The target was an HTH luxR-type domain-containing protein from Streptomyces.

Target sequence (residues written without a prefix): MPSRASAQKAEAVRALSGNHTGIDDAPVQGVEGPARPLAPGDPGGISHLTPRERQVLILIGQAAPNRAISRQLVITERTVKAHLANLMVKVGVSTRVEAAIFAYVHHHAIRRPAA

Starting antibody Fv (heavy chain H: and light chain L:, each numbered sequentially): VH: DVQLQESGPSLVKPSQTLSLTCSVTGDSFANKPWSWIRKFPGNRLEYMGYVASDGFTLYNPSLKSRISITRDTSKNQYYLDLNSVTTEDTATYYCANGLLKYWGQGTLVTVSA VL: DIVLTQSPATLSVTPGNSVSLSCRASQSIDSNLHWYQQKSHESPRLLIKFASQSASGIPSRFSGSGSGTDFTLSINSVETEDFGMYFCQQNYILPWTFGGGTKLEIK

Predicted starting complex, target first:
Amino acid sequence: MPSRASAQKAEAVRALSGNHTGIDDAPVQGVEGPARPLAPGDPGGISHLTPRERQVLILIGQAAPNRAISRQLVITERTVKAHLANLMVKVGVSTRVEAAIFAYVHHHAIRRPAA
Amino acid sequence: DVQLQESGPSLVKPSQTLSLTCSVTGDSFANKPWSWIRKFPGNRLEYMGYVASDGFTLYNPSLKSRISITRDTSKNQYYLDLNSVTTEDTATYYCANGLLKYWGQGTLVTVSA
Amino acid sequence: DIVLTQSPATLSVTPGNSVSLSCRASQSIDSNLHWYQQKSHESPRLLIKFASQSASGIPSRFSGSGSGTDFTLSINSVETEDFGMYFCQQNYILPWTFGGGTKLEIK
């Protein structure tokens, strides 16, 4: 698992808005492998999240602190931590920073209405 | 490739603290959540709780004031402390990874005077 | 807490026959149900994750089905090495819980 400094560096490199503004419109040569996704975790786990876990994960991806999540969802901070712990196991991330990166990269899948 | 081994005393007296260590080798699981589970006589399994890589813990409410799960990331070791034990805490104790895919061999702890 | 009820408690079977083991949850847990095998003097072994996904290295005669509250582990053509205890486990909400187990024994 990458260190905390490595996870923070990876988050900075992704610059949450940059990859969504059409960075791919610059490949002038057209003959290179795509940049590997740097996001940790297993997106296959998204389908196993509870509705509450999805709500928490979405807010983690917006860089909300636990207190803000607690107020917005009207649950205790301890309950926010419990949801975070369970969702982290399900999507295969080990830190809050990894969860935030995961949530940002996969936000469309996480926000998909539950079946 | 991943080896988990529980260690600690096999006999503990009532009212004492049960203390176990889980040692993890052969993998980079050091920064992953780890769980403790116990199996009572009669084959009943109980999830005890876990510790996340950042030290966050979440415990089964049935154990709440008696249990402490901690870690030493530099040693890849995870610790279970269960205070004020009674004979009802006699069980085989397992450590496991967060998804409960890799389990240790288990260690029987008997609580007896 | 979510209670998982396994039935039957004991299942006697002649090798070569097929069996189904039941696990019922006290509330919907979607597909957050996992199956473990535990033989005498061994640690639990993950067989099926998320109701129906086979764990790595598990023989194809093991399969899982169900969602919501009713789940089934199926063993096609039971082999002598399959005898032992089978547990279901939910990770939908904490605390995670296990079923009481089904003992699979030779008839």

All structures and outcomes here are computed predictions, and none has been tested experimentally.

Taken together, H:G98->A and L:N32->S appeared to strongly disfavor predicted binding. H:G98, in CDR-H3, had only grazed V89, while L:N32, in CDR-L1, had brushed H48 and K90. The variant could not be placed on the target with confidence. An added methyl group may have crowded the heavy-chain loop, or serine may have been too short to replace asparagine, but the two effects could not be separated. Neither mutation was kept.

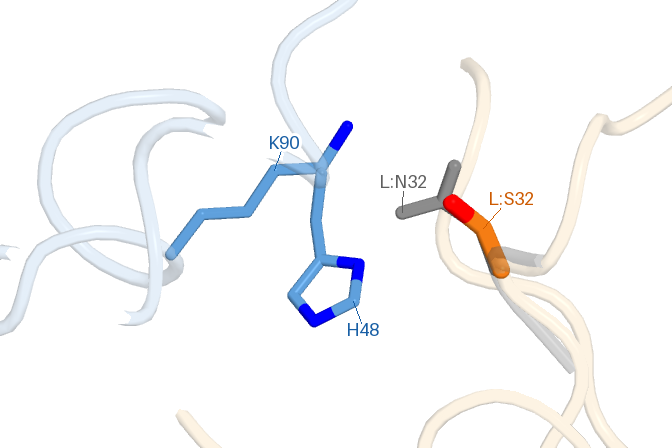
L:N32->S near target H48 and K90, with the variant laid onto the earlier pose, the old side chain gray, the new one orange and target residues blue. The close-ups each come from a single predicted structure, whose polar contacts are dashed; a bond that most other predictions lack is treated as absent in the text.

With L:F50->A, modelled binding dropped sharply relative to the starting design. This CDR-L2 phenylalanine had rested against H48, and without its ring no reliable pose emerged. An aromatic ring offers a histidine a broad surface that alanine cannot supply, so this contact probably helped anchor the light chain. L:F50 stayed.

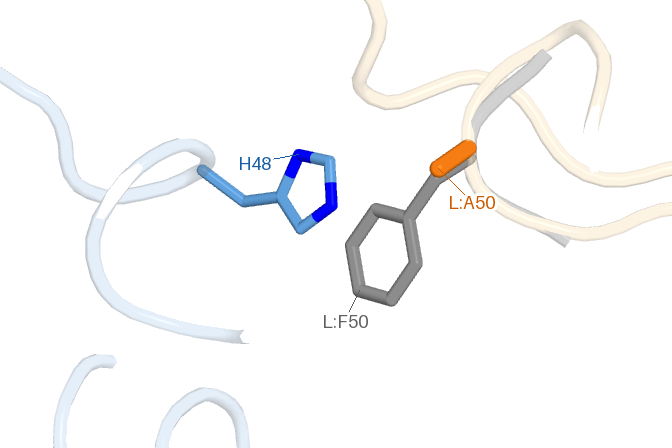
L:F50->A beside target H48, with the variant overlaid on the earlier pose.

The pairing of H:L99->Y and L:I93->F was predicted to be affinity-reducing. H:L99 in CDR-H3 had made a hydrophobic contact with V89, whereas L:I93 in CDR-L3 had scarcely reached N86. The variant's pose was uncertain, leaving no dependable new contacts to examine. Either aromatic ring might have been too bulky for its place, and both were discarded.

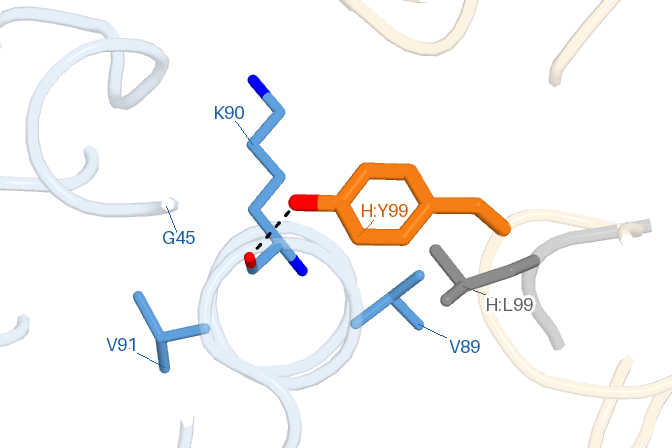
H:L99->Y with target G45, V89, K90 and V91.

The H:L58->Y variant, by prediction, may well bind the target far more tightly than the starting design. In CDR-H2, the leucine had lain against A82 and A85 on a target helix, while the tyrosine touched only A85. The gains appeared elsewhere: H:Y50 met V89, H:S53 formed a backbone-to-backbone hydrogen bond with S94, and H:D54 bonded to the backbone of R96. Small alanines leave room for a flat ring, and the tyrosine may have seated the whole loop more favorably. This became the best design so far.

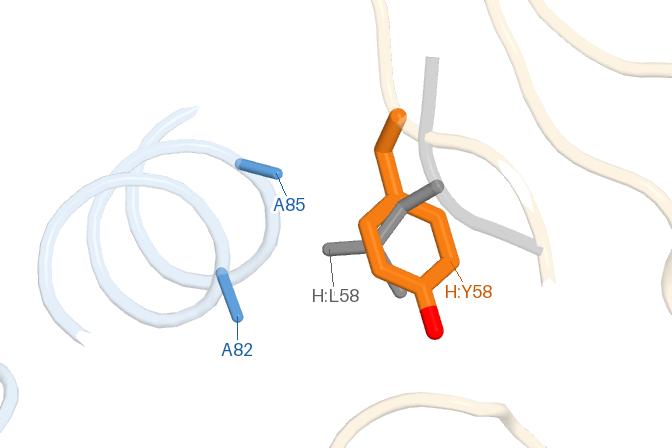
H:L58->Y beside target A82 and A85.

Added to that design, L:L94->M appeared to favor binding in the model. Both the old and the new CDR-L3 side chain contacted A82, A85 and N86, but H:Y58 now reached A82 as well. Methionine is unbranched and flexible, which may have let it share this patch of helix more comfortably with the tyrosine. It was carried forward alongside H:Y58.

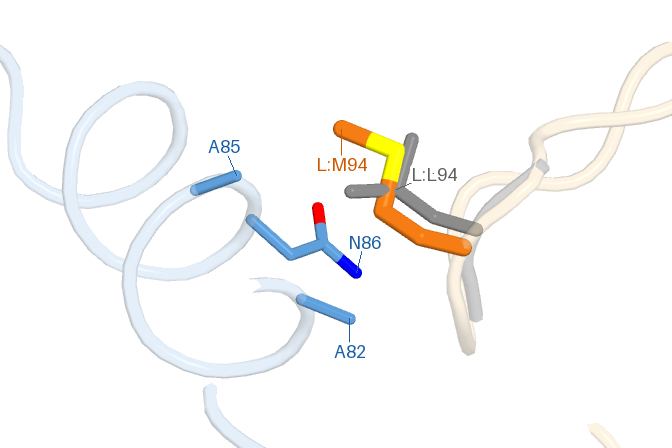
L:L94->M against target A82, A85 and N86.

When H:N31->H and L:M94->I were tried together, computed binding fell below that of the best design so far. Histidine in CDR-H1 preserved the backbone hydrogen bond that H:N31 had made to S94. Isoleucine retained A82 and N86 but lost A85, perhaps because a side chain branched near its base adapts less readily than methionine. That made L:I94 the likelier cause, though it was not tested alone. The pair was dropped.

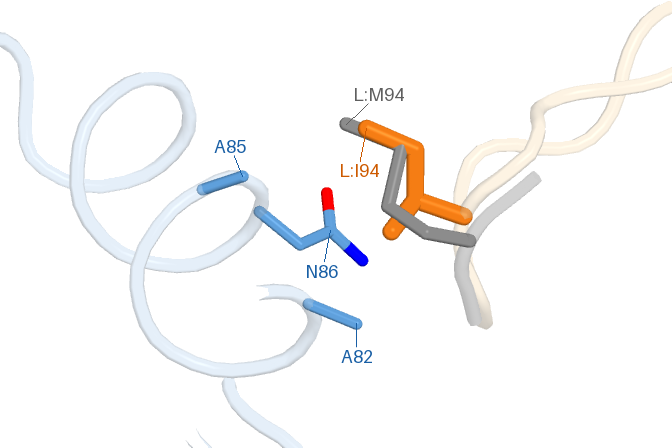
L:M94->I with target A82, A85 and N86.

H:F56->N combined with L:Y92->L was predicted to be strongly affinity-reducing. H:F56 in CDR-H2 had covered K81, L84 and A85. L:Y92 in CDR-L3 had leaned on T50 while its backbone hydrogen-bonded to N86. With both rings gone, the model found no convincing arrangement. Small, polar asparagine seemed a poor match for the largely nonpolar surface under H:F56, although the loss could not be assigned to either mutation. Both aromatics were retained.

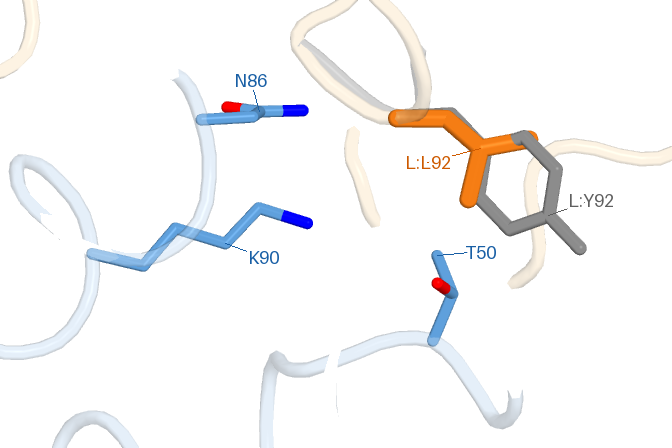
L:Y92->L near target T50, N86 and K90, with the variant superposed on the earlier pose.

Taken alone, the H:N31->K variant may well match the best design so far in predicted affinity. Lysine made the same hydrogen bond to S94 as asparagine had. Because that bond came from the binder's backbone, the side chain could apparently change in length and charge with little consequence. H:N31 was left in place.

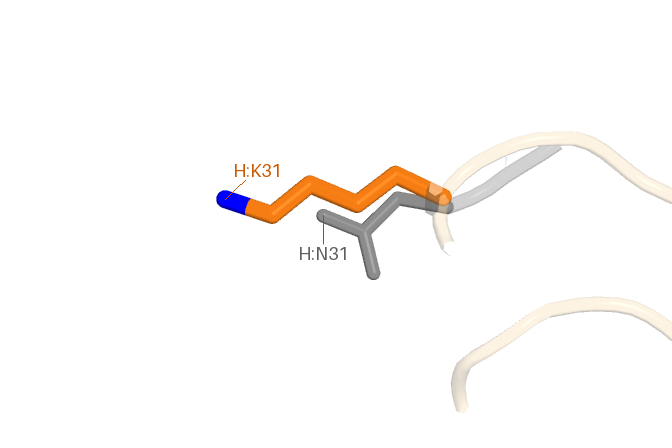
H:N31->K, with no target residue close enough to be drawn.

On its own, L:I93->G appeared to be binding-neutral in the model. The pose shifted, but glycine, like isoleucine, made only glancing contact with N86. Removing the whole side chain at no clear cost suggested that it contributed little to the interface. The mutation was not adopted.

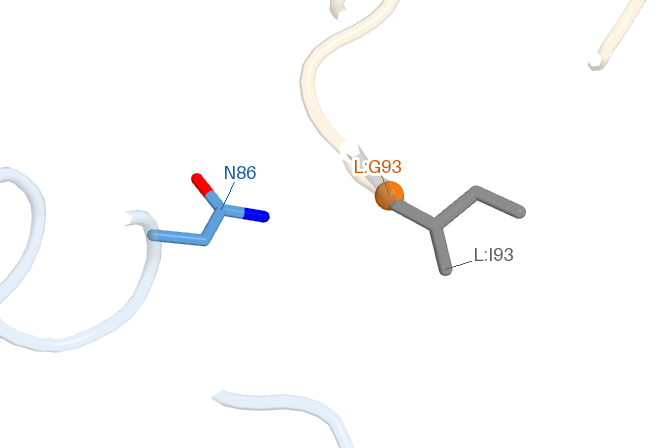
L:I93->G near target N86, with the old binder laid onto the new pose.

With L:N32->D and L:Y92->K, modelled binding declined. In the best design so far, L:N32 hydrogen-bonded to K90, and aspartate turned that into a salt bridge. L:K92 kept the tyrosine's contact with T50 and its backbone bond to N86, so the contacts did not explain the decline. Burying charges costs favorable interactions with water, and a lysine near K90 could be repelled, but these remained possibilities. Neither mutation was kept.

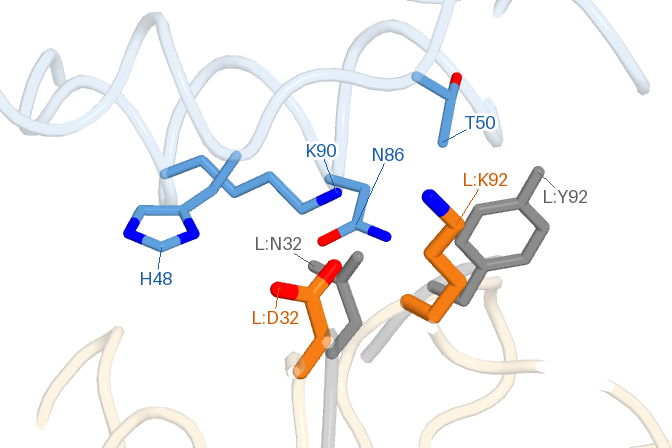
L:Y92->K and L:N32->D among target H48, T50, N86 and K90.

The prediction for H:F56->Y was reduced affinity. Tyrosine preserved the packing against K81, L84 and A85 and added a hydrogen bond to the backbone of K81. However, neighboring H:T57 lost its own backbone bond to K81. Accommodating the hydroxyl may have nudged the loop, trading an existing bond for a less useful one. Phenylalanine remained.

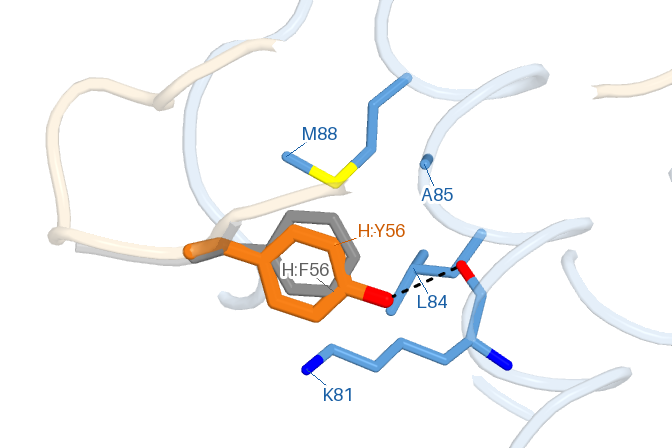
H:F56->Y against target K81, L84, A85 and M88.

The H:T57->Y variant may well bind about as tightly as the best design so far, according to the model. This CDR-H2 position kept its backbone bond to K81, and the new ring also lay against that lysine. Meanwhile, H:S53 exchanged packing on S94 for a hydrogen bond to its backbone. The extra contact with a flexible lysine evidently added little, and H:T57 stayed.

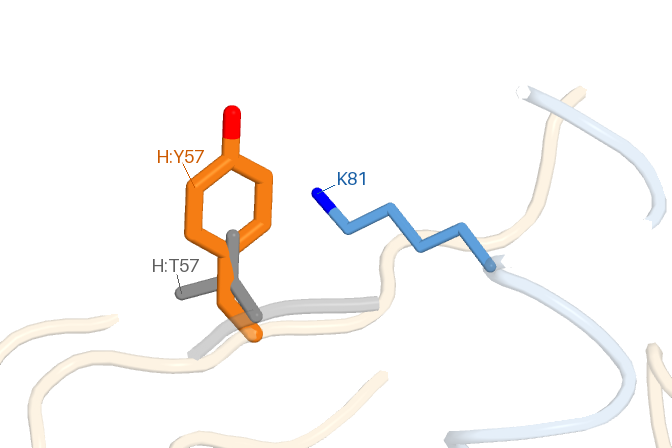
H:T57->Y beside target K81.

Taken as a pair, H:P33->I and L:W96->Y appeared to favor predicted binding. The CDR-H1 proline had only skimmed V89, V93 and S94, whereas isoleucine settled against M88, V89 and S94. In CDR-L3, tyrosine kept the tryptophan's hydrogen bond and packing with N86 but gave up V89. H:S53 again swapped packing on S94 for a bond to its backbone. Isoleucine plausibly suited the hydrophobic M88 and V89, with the smaller ring leaving it room, but neither mutation could be credited alone. Both entered the best design so far.

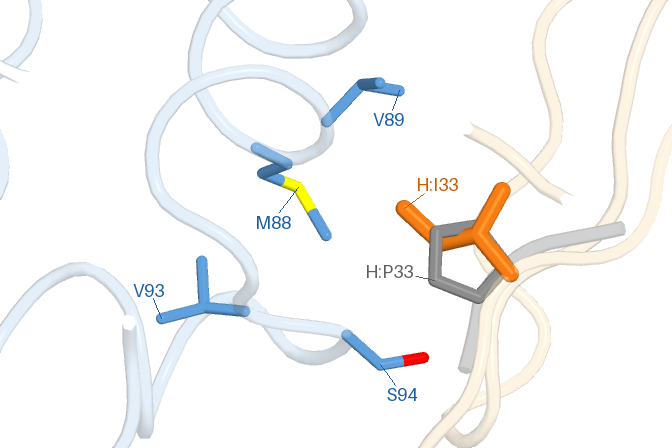
H:P33->I with target M88, V89, V93 and S94.

When L:M94->L and L:Y96->W restored two starting residues, computed binding dropped. Leucine touched A85 and N86, as methionine had. Tryptophan kept the hydrogen bond to N86 but packed against V89 instead of N86. The heavy chain also lost three contacts: H:D54 with the R96 backbone, H:T57 with K81, and H:Y58 with A82. This suggested that the two CDR-L3 residues influenced how CDR-H2 sat, without revealing their separate shares. L:M94 and L:Y96 were retained.

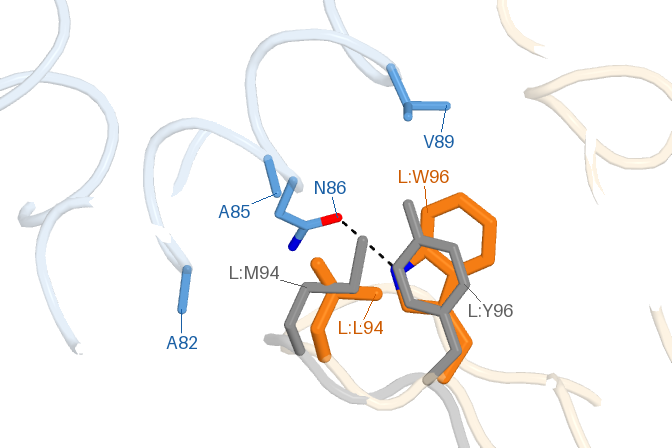
L:M94->L and L:Y96->W with target A82, A85, N86 and V89.

H:Y58->G was predicted to be strongly affinity-reducing. Tyrosine had covered A82 and A85, while glycine made no lasting contact. H:Y50 lost both its hydrogen bond to the A85 backbone and its packing on V89, and H:A52 parted from S94. A new backbone bond from L:N91 to K90 did not compensate. Since tyrosine had also outperformed leucine, its ring probably supported the surrounding interface as well as covering the alanines. Glycine was rejected.

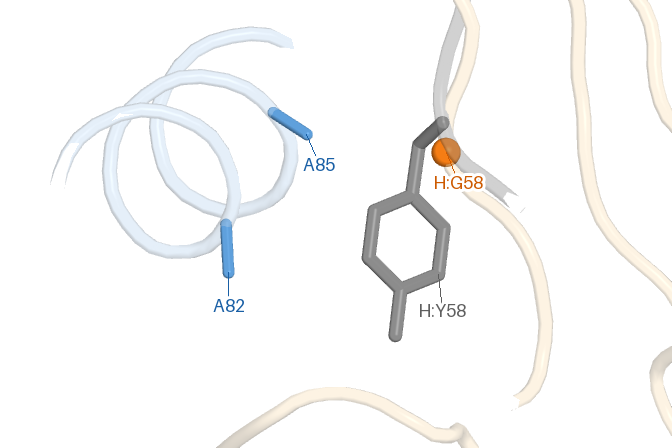
H:Y58->G beside target A82 and A85.

The best design overall carried H:P33->I, H:L58->Y, L:L94->M and L:W96->Y. It had a confidently modelled interface and was predicted to bind far better than the starting design.

Final sequences: VH: DVQLQESGPSLVKPSQTLSLTCSVTGDSFANKIWSWIRKFPGNRLEYMGYVASDGFTYYNPSLKSRISITRDTSKNQYYLDLNSVTTEDTATYYCANGLLKYWGQGTLVTVSA VL: DIVLTQSPATLSVTPGNSVSLSCRASQSIDSNLHWYQQKSHESPRLLIKFASQSASGIPSRFSGSGSGTDFTLSINSVETEDFGMYFCQQNYIMPYTFGGGTKLEIK

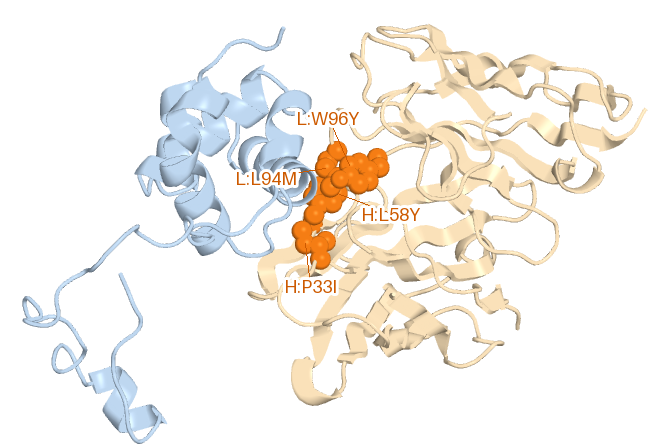
The whole final complex, with the target pale blue, the binder pale orange and side chains that differ from the start shown as orange spheres.

Overall, the predictions favored close, largely nonpolar coverage of the target's helical stretch from K81 to K90. That meant tyrosine at H:58 over A82 and A85, phenylalanine at H:56 against K81, L84, A85 and M88, and flexible methionine at L:94 beside A85 and N86. They also favored the combination of isoleucine at H:33, against M88 and V89, with tyrosine at L:96, hydrogen-bonded to N86. An aromatic ring at L:50 appeared important for H48. The best design also kept H:L99 on V89 and L:Y92 on T50, although these were only ever changed in pairs.

Hydrogen bonds involving backbone atoms completed the interface, linking H:Y50 to A85, H:S53 to S94, H:D54 to R96, H:T57 to K81, and L:N91 and L:Y92 to N86. The side chains at H:31, H:57 and L:93 tolerated the single mutations tried, without benefit. The predictions argued against stripping the rings from L:50 or H:58, adding a hydroxyl at H:56, or introducing charges at L:32 and L:92 together. A new hydrogen bond or salt bridge was no guarantee of improvement, and the favored variants were those in which CDR-H2 kept or extended its contacts with the target.